# Substitutions in a minibinder against a bacterial tetratricopeptide repeat protein

Target sequence: MALSLGADLEERFLAIAKRGRTAWLTGDIAEAEHHFLEGWGMIPEPKSAYDYGQMSSYGIAVFYRDTAQFEKAKEWAAMARNTYGEGEASTEYMDELAATIEFESGNLDAAFALFEPQYRKYGRRVFEGHKKEFIDFIKSRKKTG

Starting binder: DEEKEEFKKRLERLEKFWEAMGSEDLRNAARHIVKKFLEDFGVDVDDFDDKFDFDDFIKIFKK

Here is the predicted structure of the unmutated complex.
């Protein structure tokens, strides 16, 4: 059962997330980072008890991935594994995230190893929401592998 | 009942967060939450992506 932040804290957390997103869209990467990390800090310990802790760690990993800060993206993907916890669905979701980080950083063998089992298990629908370049990469490696 | 209400609250938090972030990953995040929920109830999720329409599912829970 996920814990609630309460209405006041939730409102403040979501407002900080919005500021981070706005800064990101305007190209102020340092300000976006500051806001996202501030939001993470607002969530009580243990972070894994809160849906927003899970989503915050995931969002930060995506932010670092999409701003080409790959070492930080990997650190926060590991944080997201901790906040999402164990279980097949959580592990698959975190492997999916990690695969995209490896792909964007150029570690193509690692990216394929992380993602291919899910493509084999679930088929083409696992590609929903992913970039065309990533999808083409996975399909290309599957054909030659 | 109580488990369904908890699931609806989790979906609501997901929607609020993705609205704040403006992310296009909403469908994948929702898919994960639904898949985890079904696993917790012992439902086989191996064919989940082939048989499940997220848009129809979300409509049911938004009513």
């Amino acid at each position: 059962m996920a814990l609630s932040l309460g209405a006041d804290l939730e409102e403040r957390f979501l407002a900080i997330a919005k500021r981070g997103r706005t800064a990101w869209l305007t190209g102020d990467i340092a300000e976006a980072e500051h806001h996202f990390l501030e939001g993470w800090g607002m969530i009580p310990e243990p972070k894994s008890a809160y849906d927003y802790g899970q989503m915050s760690s995931y969002g930060i990993a995506v932010f670092y991935r999409d701003t080409a800060q790959f070492e930080k993206a990997k650190e926060w993907a590991a944080m997201a594994r901790n906040t999402y916890g164990e279980g097949e669905a959580s592990t698959e979701y975190m492997d999916e995230l990690a695969a995209t980080i490896e792909f964007e950083s150029g570690n193509l063998d690692a990216a394929f190893a992380l993602f291919e089992p899910q493509y084999r298990k679930y088929g083409r629908r696992v590609f929903e929401g992913h970039k065309k370049e990533f999808i083409d990469f996975i399909k290309s490696r599957k054909k030659t592998g | 009942d109580e488990e369904k209400e908890e699931f609806k609250k989790r979906l609501e938090r997901l929607e609020k967060f993705w609205e704040a972030m403006g992310s296009e990953d909403l469908r994948n995040a929702a898919r994960h939450i639904v898949k985890k929920f079904l696993e917790d109830f012992g439902v086989d999720v191996d064919d989940f992506d082939d048989k499940f329409d997220f848009d129809d599912f979300i409509k049911i829970f938004k009513k």

All structures and binding effects here were computed, and only experiments could confirm them.

## The first helix and the central contacts

The first step changed binder Phe17 to Leu and Asp25 to Glu. Phe17 had rested against target Phe13, Tyr52 and Met55, while Asp25 grazed target Tyr58 and Gly129. Computed binding went down, and the starting design remained the running best. The variant had no reliable placement on the target. Leucine may have underfilled the ring's hydrophobic site, though Glu25 could also have contributed.

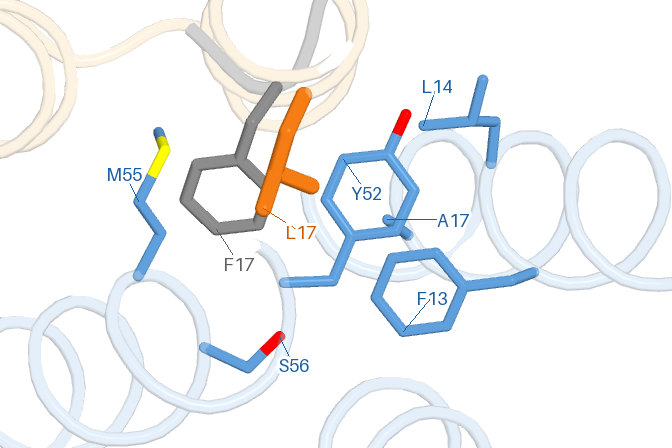
Binder Phe17 to Leu near target Phe13, Tyr52 and Met55, with the old side chain gray, the new one orange and target residues blue. Dashes in these pictures mark polar contacts in a single prediction; a bond that most other predictions lack is treated as absent in the text.

Step 2 changed binder Arg13 to Tyr and Met21 to Tyr. The arginine had formed a salt bridge with target Asp51 and touched Tyr52; the methionine had lain against target Ala17 and Phe36. The pair was predicted to be very damaging and was dropped. No dependable complex emerged. A rigid ring may have fitted poorly where flexible methionine had sat, but the two effects could not be separated.

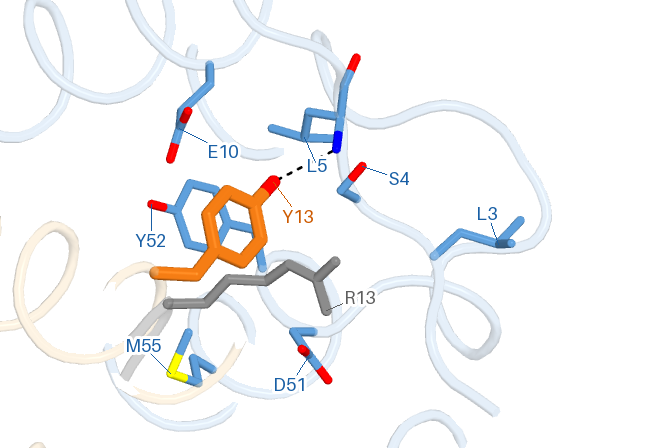
Binder Arg13 to Tyr near target Asp51 and Tyr52.

In step 3, binder Leu14 to Ser accompanied His32 to Tyr. The old side chains had touched target Met55 and Tyr93, respectively. The predicted effect was positive, making this the running best. Tyr32 lay against target Tyr84, Ala89, Ser90 and Tyr93 and hydrogen-bonded to Ser90, whereas Ser14 only brushed Met55. The larger ring and its hydroxyl offered a plausible explanation, although neither substitution was tested alone.

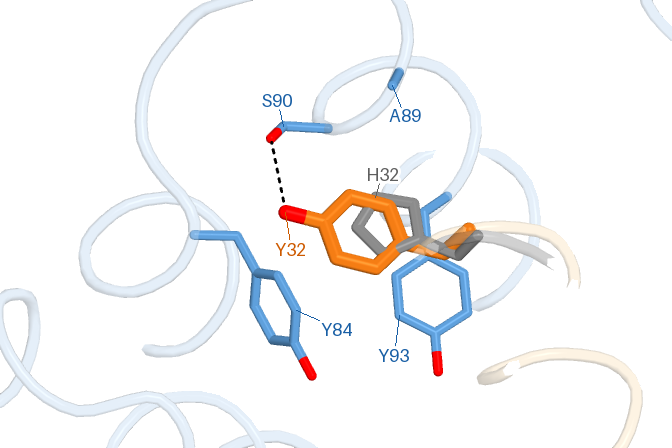
Binder His32 to Tyr among target Tyr84, Ala89, Ser90 and Tyr93.

## The loops and neighboring helices

Step 4 changed binder Ala20 to Lys and Asp53 to Ala. Ala20 had touched target Lys18, and Asp53 had skimmed target Arg125. Computed binding hardly moved, so the running best stood. Lys20 reached target Leu14, Ala17 and Lys18, while Ala53 made no lasting contact. Any benefit from extra packing may have been offset by bringing two lysines together.

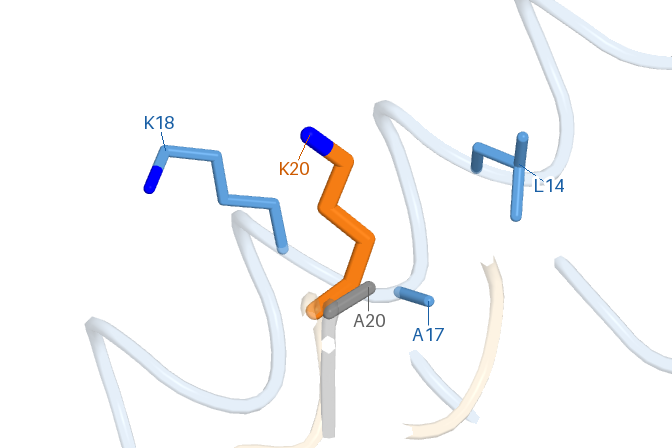
Binder Ala20 to Lys beside target Leu14, Ala17 and Lys18.

Next came binder Gly22 to Ala and Glu39 to Asp. The glycine had marginal contact with target Arg21, and the glutamate hydrogen-bonded to the backbone of target Ala89. Computed binding fell sharply, and both were discarded. Asp39 kept the bond but sat near negatively charged target Glu88, and Ala22 still grazed Arg21. These small differences did not explain so large a drop; the loop may have needed glycine's backbone freedom.

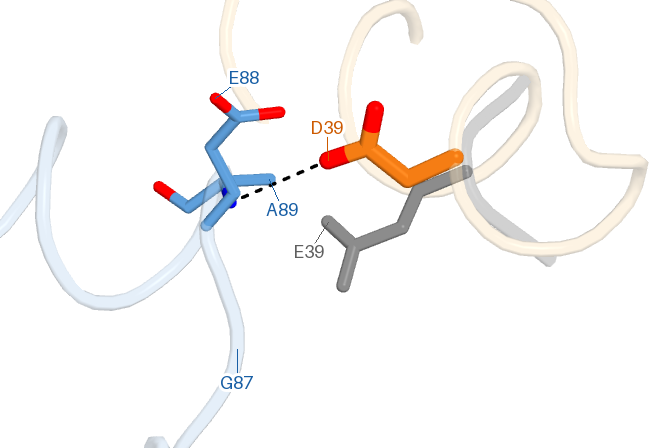
Binder Glu39 to Asp near target Glu88 and Ala89.

Step 6 combined binder Ser14 to Leu, a reversion, with Phe17 to Met. Ser14 had brushed target Met55, while Phe17 contacted target Phe13, Tyr52, Met55 and Ser56. This was predicted to be severely harmful and was not kept. The binder's position became uncertain. Removing the ring was again a suspect, though the restored leucine could have shared the blame.

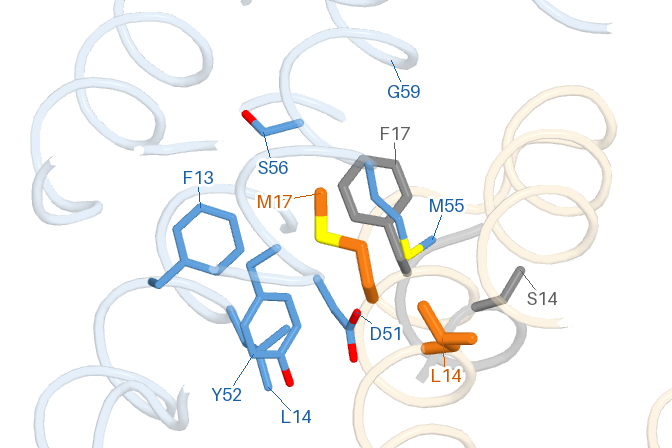
Binder Phe17 to Met and Ser14 to Leu near target Phe13, Tyr52 and Met55.

Step 7 changed only binder Ser23 to Pro, at a loop position with no persistent target contact. Computed binding went up, and this became the running best. Pro23 itself just grazed target Arg21, but binder Trp18 now touched target Gly59, binder Met21 regained target Ala17, and binder Asp25 formed a salt bridge with target Arg65. Proline restricts the backbone, so it probably helped by holding its neighbors in place.

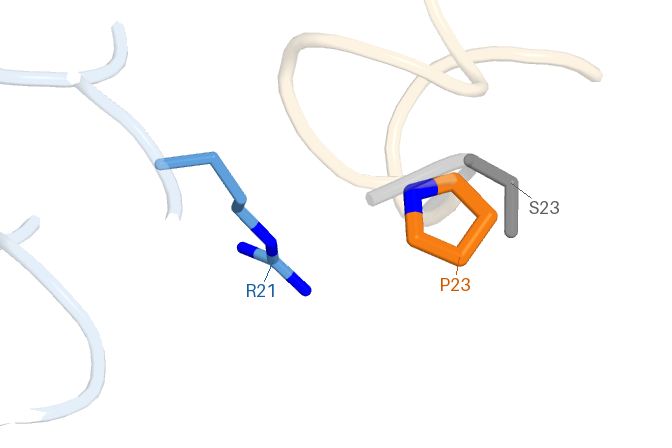
Binder Ser23 to Pro beside target Arg21.

## The aromatic sites and the third helix

Binder Phe17 to Val and Tyr32 to Asp made up step 8. Phe17 had nestled against target Phe13, Tyr52, Met55 and Ser56, and Tyr32 against target Tyr84, Ala89, Ser90 and Tyr93. The predicted effect was strongly negative, leaving the running best unchanged. No credible binding arrangement remained. Valine was likely too short and aspartate too small and charged to replace the rings, though their separate costs were unknown.

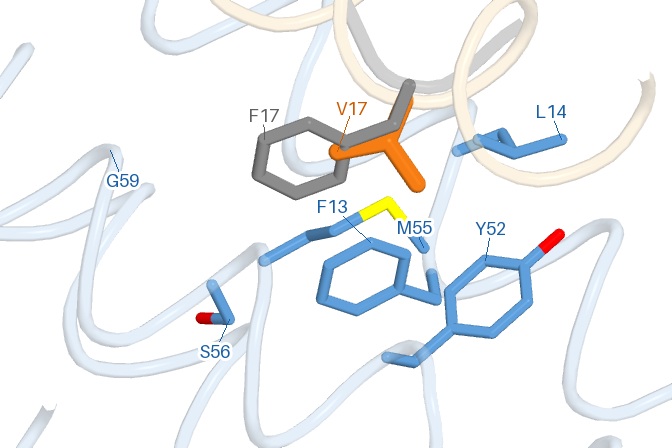
Binder Phe17 to Val near target Phe13, Tyr52 and Met55.

Step 9 changed binder Asp46 to Ala and Asp49 to Met. Asp46 had formed a salt bridge with target Lys121 but also lay near target Glu88 and Glu92; Asp49 had only skimmed target Lys121 and Tyr122. The pair was predicted to be advantageous and became the running best. Ala46 touched Lys121 and Tyr122, while Met49 rested on Tyr122 and made a backbone hydrogen bond to target Arg125. Less charge repulsion and more nonpolar contact together probably outweighed the lost salt bridge.

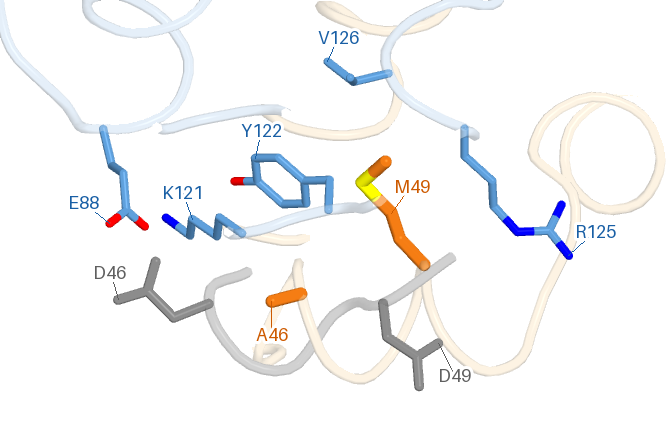
Binder Asp46 to Ala and Asp49 to Met near target Glu88, Lys121, Tyr122 and Arg125.

## Around target Asp51 and the Gly129 loop

In step 10, binder Arg10 to Lys came with Asn28 to Lys. Arg10 had hydrogen-bonded to target Gln54, while Asn28 touched target Gly129 and His130 and bonded to the Gly129 backbone. The substitutions were predicted to be tolerated but were not adopted. Lys10 formed a salt bridge with target Asp51. Lys28 kept the loop packing, lost the hydrogen bond and approached positively charged target Arg65, so gains and losses may have balanced.

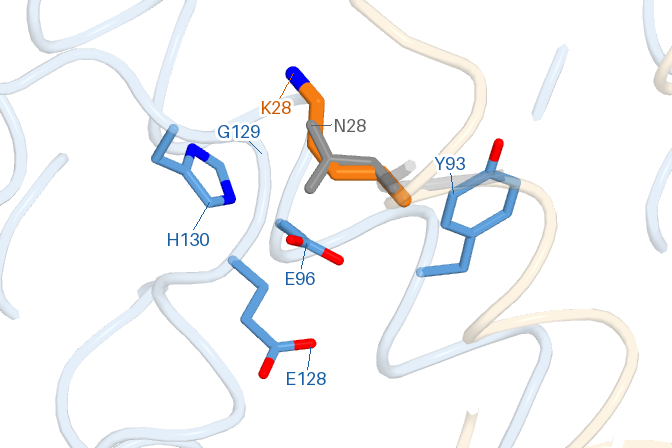
Binder Asn28 to Lys near target Gly129 and His130.

Step 11 tried binder Asn28 to Lys alone, replacing the same contacts with target Gly129 and His130. Computed binding stayed level, and the running best kept asparagine. Lys28 again sat near target Arg65 and touched target Glu96, Gly129 and His130. The asparagine's hydrogen bond thus appeared dispensable, and by inference Lys10 had also been roughly neutral.

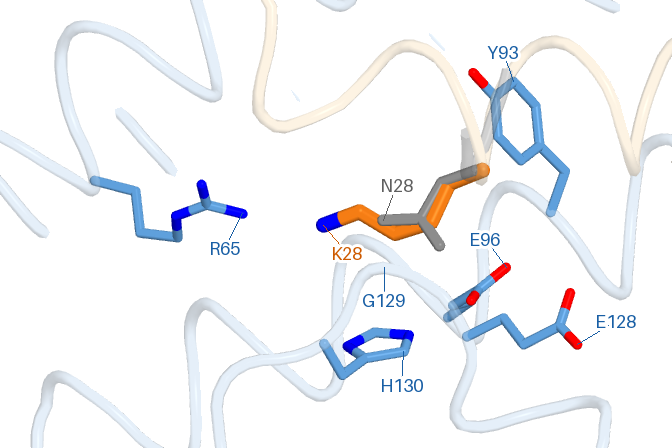
Binder Asn28 to Lys among target Arg65, Glu96, Gly129 and His130.

Step 12 changed binder Arg10 to Tyr and Arg13 to His. Arg10 had bonded to target Gln54; Arg13 had touched target Ser4 and Tyr52 and paired with Asp51. The predicted effect was negative, and the arginines stayed. Tyr10 kept the Gln54 bond and added packing on target Met1, Asp51 and Met55, while His13 hydrogen-bonded to Ser4 and Asp51. Losing both positive charges near Asp51 may have cost more than these contacts returned. Binder salt bridges to target Arg21 and Arg65 also disappeared.

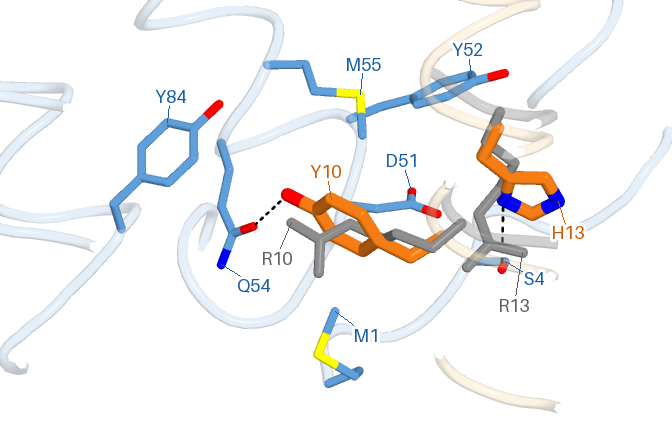
Binder Arg13 to His and Arg10 to Tyr near target Ser4, Asp51, Gln54 and Met55.

Binder Arg10 to Phe and Asp53 to Asn followed, replacing the hydrogen bond to target Gln54 and a faint contact with target Arg125. Computed binding dropped steeply, and the variant was set aside. Phe10 lay against target Asp51, while Asn53 still skimmed Arg125. Since alanine had been tolerated at position 53 in step 4, the likelier cause was a nonpolar ring beside the target's carboxylate.

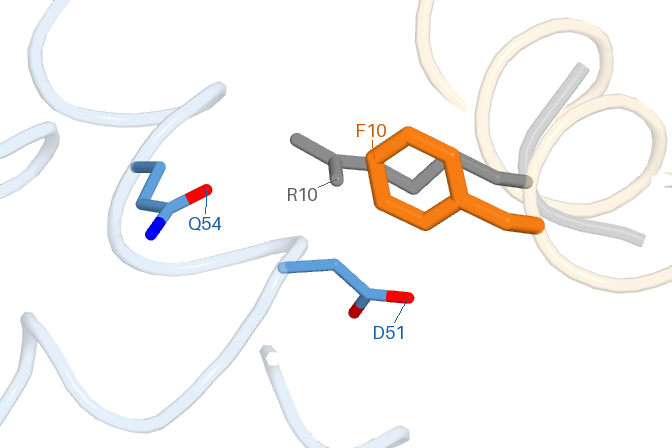
Binder Arg10 to Phe near target Asp51 and Gln54.

Step 14 changed binder Asn28 to Ser and Met49 to Phe. Asn28 had contacted target Gly129 and His130, and Met49 had rested on target Tyr122 with a backbone bond to Arg125. The pair was predicted to be harmless, without displacing the running best. Ser28 hydrogen-bonded to target Glu96, and Phe49 kept the backbone bond but lost Tyr122. Both positions seemed permissive, although opposing effects could have canceled.

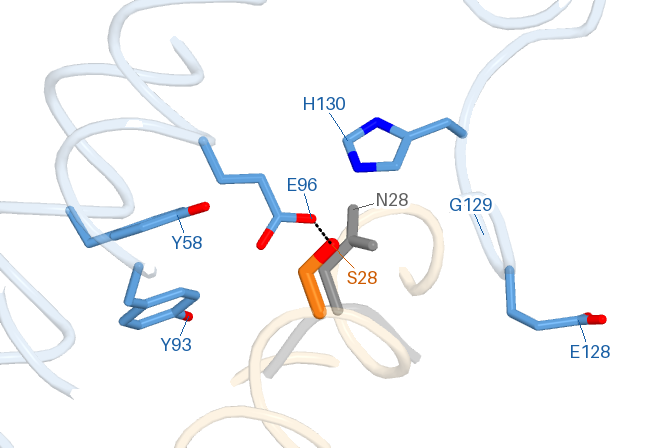
Binder Asn28 to Ser near target Glu96, Gly129 and His130.

Step 15 introduced binder Arg13 to Tyr and Arg31 to Gln. The arginines had formed salt bridges with target Asp51 and Glu96, respectively, and Arg31 also bonded to the backbone of target Val126 and Glu128. Computed binding was essentially unchanged, and neither substitution was retained. Tyr13 lay against target Asp51 and Tyr52, while Gln31 grazed target Arg125 and Val126. Binder Arg10 took over the Asp51 salt bridge, possibly compensating. This cast suspicion on Met21 to Tyr in step 2, though the background had since changed.

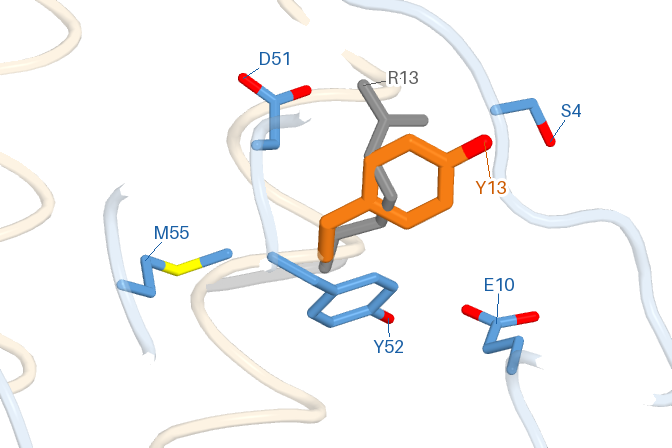
Binder Arg13 to Tyr near target Asp51 and Tyr52.

## The site at target Phe13

Step 16 changed binder Glu6 to Ser and Phe17 to Met. Glu6 had scarcely reached target Met1, whereas Phe17 contacted target Phe13, Tyr52, Met55, Ser56 and Gly59. The substitutions were predicted to be harmful and were dropped. Ser6 remained peripheral, and Met17 kept Phe13, Tyr52 and Met55 but lost Ser56 and Gly59. Methionine probably filled the site less fully than the ring.

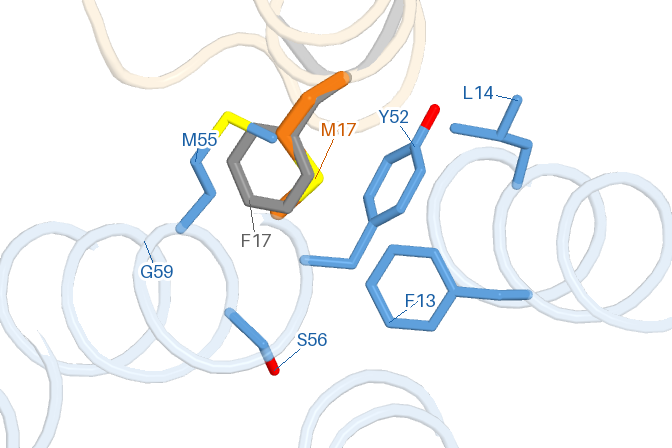
Binder Phe17 to Met among target Phe13, Tyr52, Met55, Ser56 and Gly59.

## What the target favors

The best design came from step 9 and carried Leu14 to Ser, Ser23 to Pro, His32 to Tyr, Asp46 to Ala and Asp49 to Met. Its predicted binding was far better than the starting design's, and its interface was modelled with confidence.

Final binder: DEEKEEFKKRLERSEKFWEAMGPEDLRNAARYIVKKFLEDFGVDVADFMDKFDFDDFIKIFKK

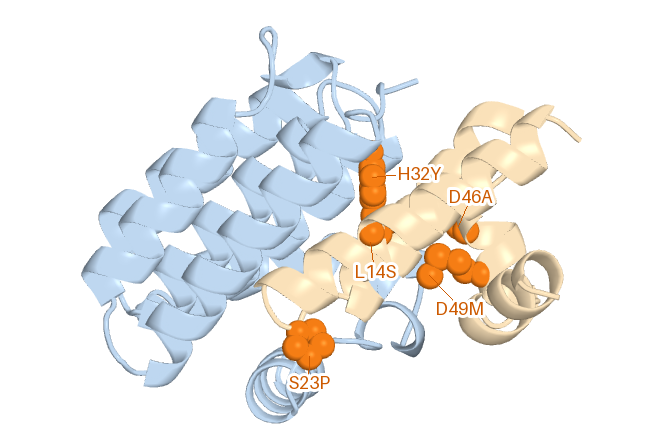
The final complex, with the target pale blue, the binder pale orange and side chains that differ from the start as orange spheres.

The predictions favored two aromatic anchors on the binder: Phe17 against target Phe13, Tyr52 and Met55, and Tyr32 against target Tyr84, Ser90 and Tyr93. Every variant replacing Phe17 fared worse, though each carried a second substitution. They also favored proline at binder position 23, uncharged side chains at 46 and 49 near target Tyr122, and a positive charge at 10 or 13 within reach of target Asp51. Binder positions 20, 28 and 31 appeared more forgiving.

On the evidence of paired substitutions, the predictions argued against shrinking the anchors, placing a ring at binder position 10 or 21, changing Gly22 and Glu39 together, or leaving an acidic side chain at 46 beside target Glu88 and Glu92.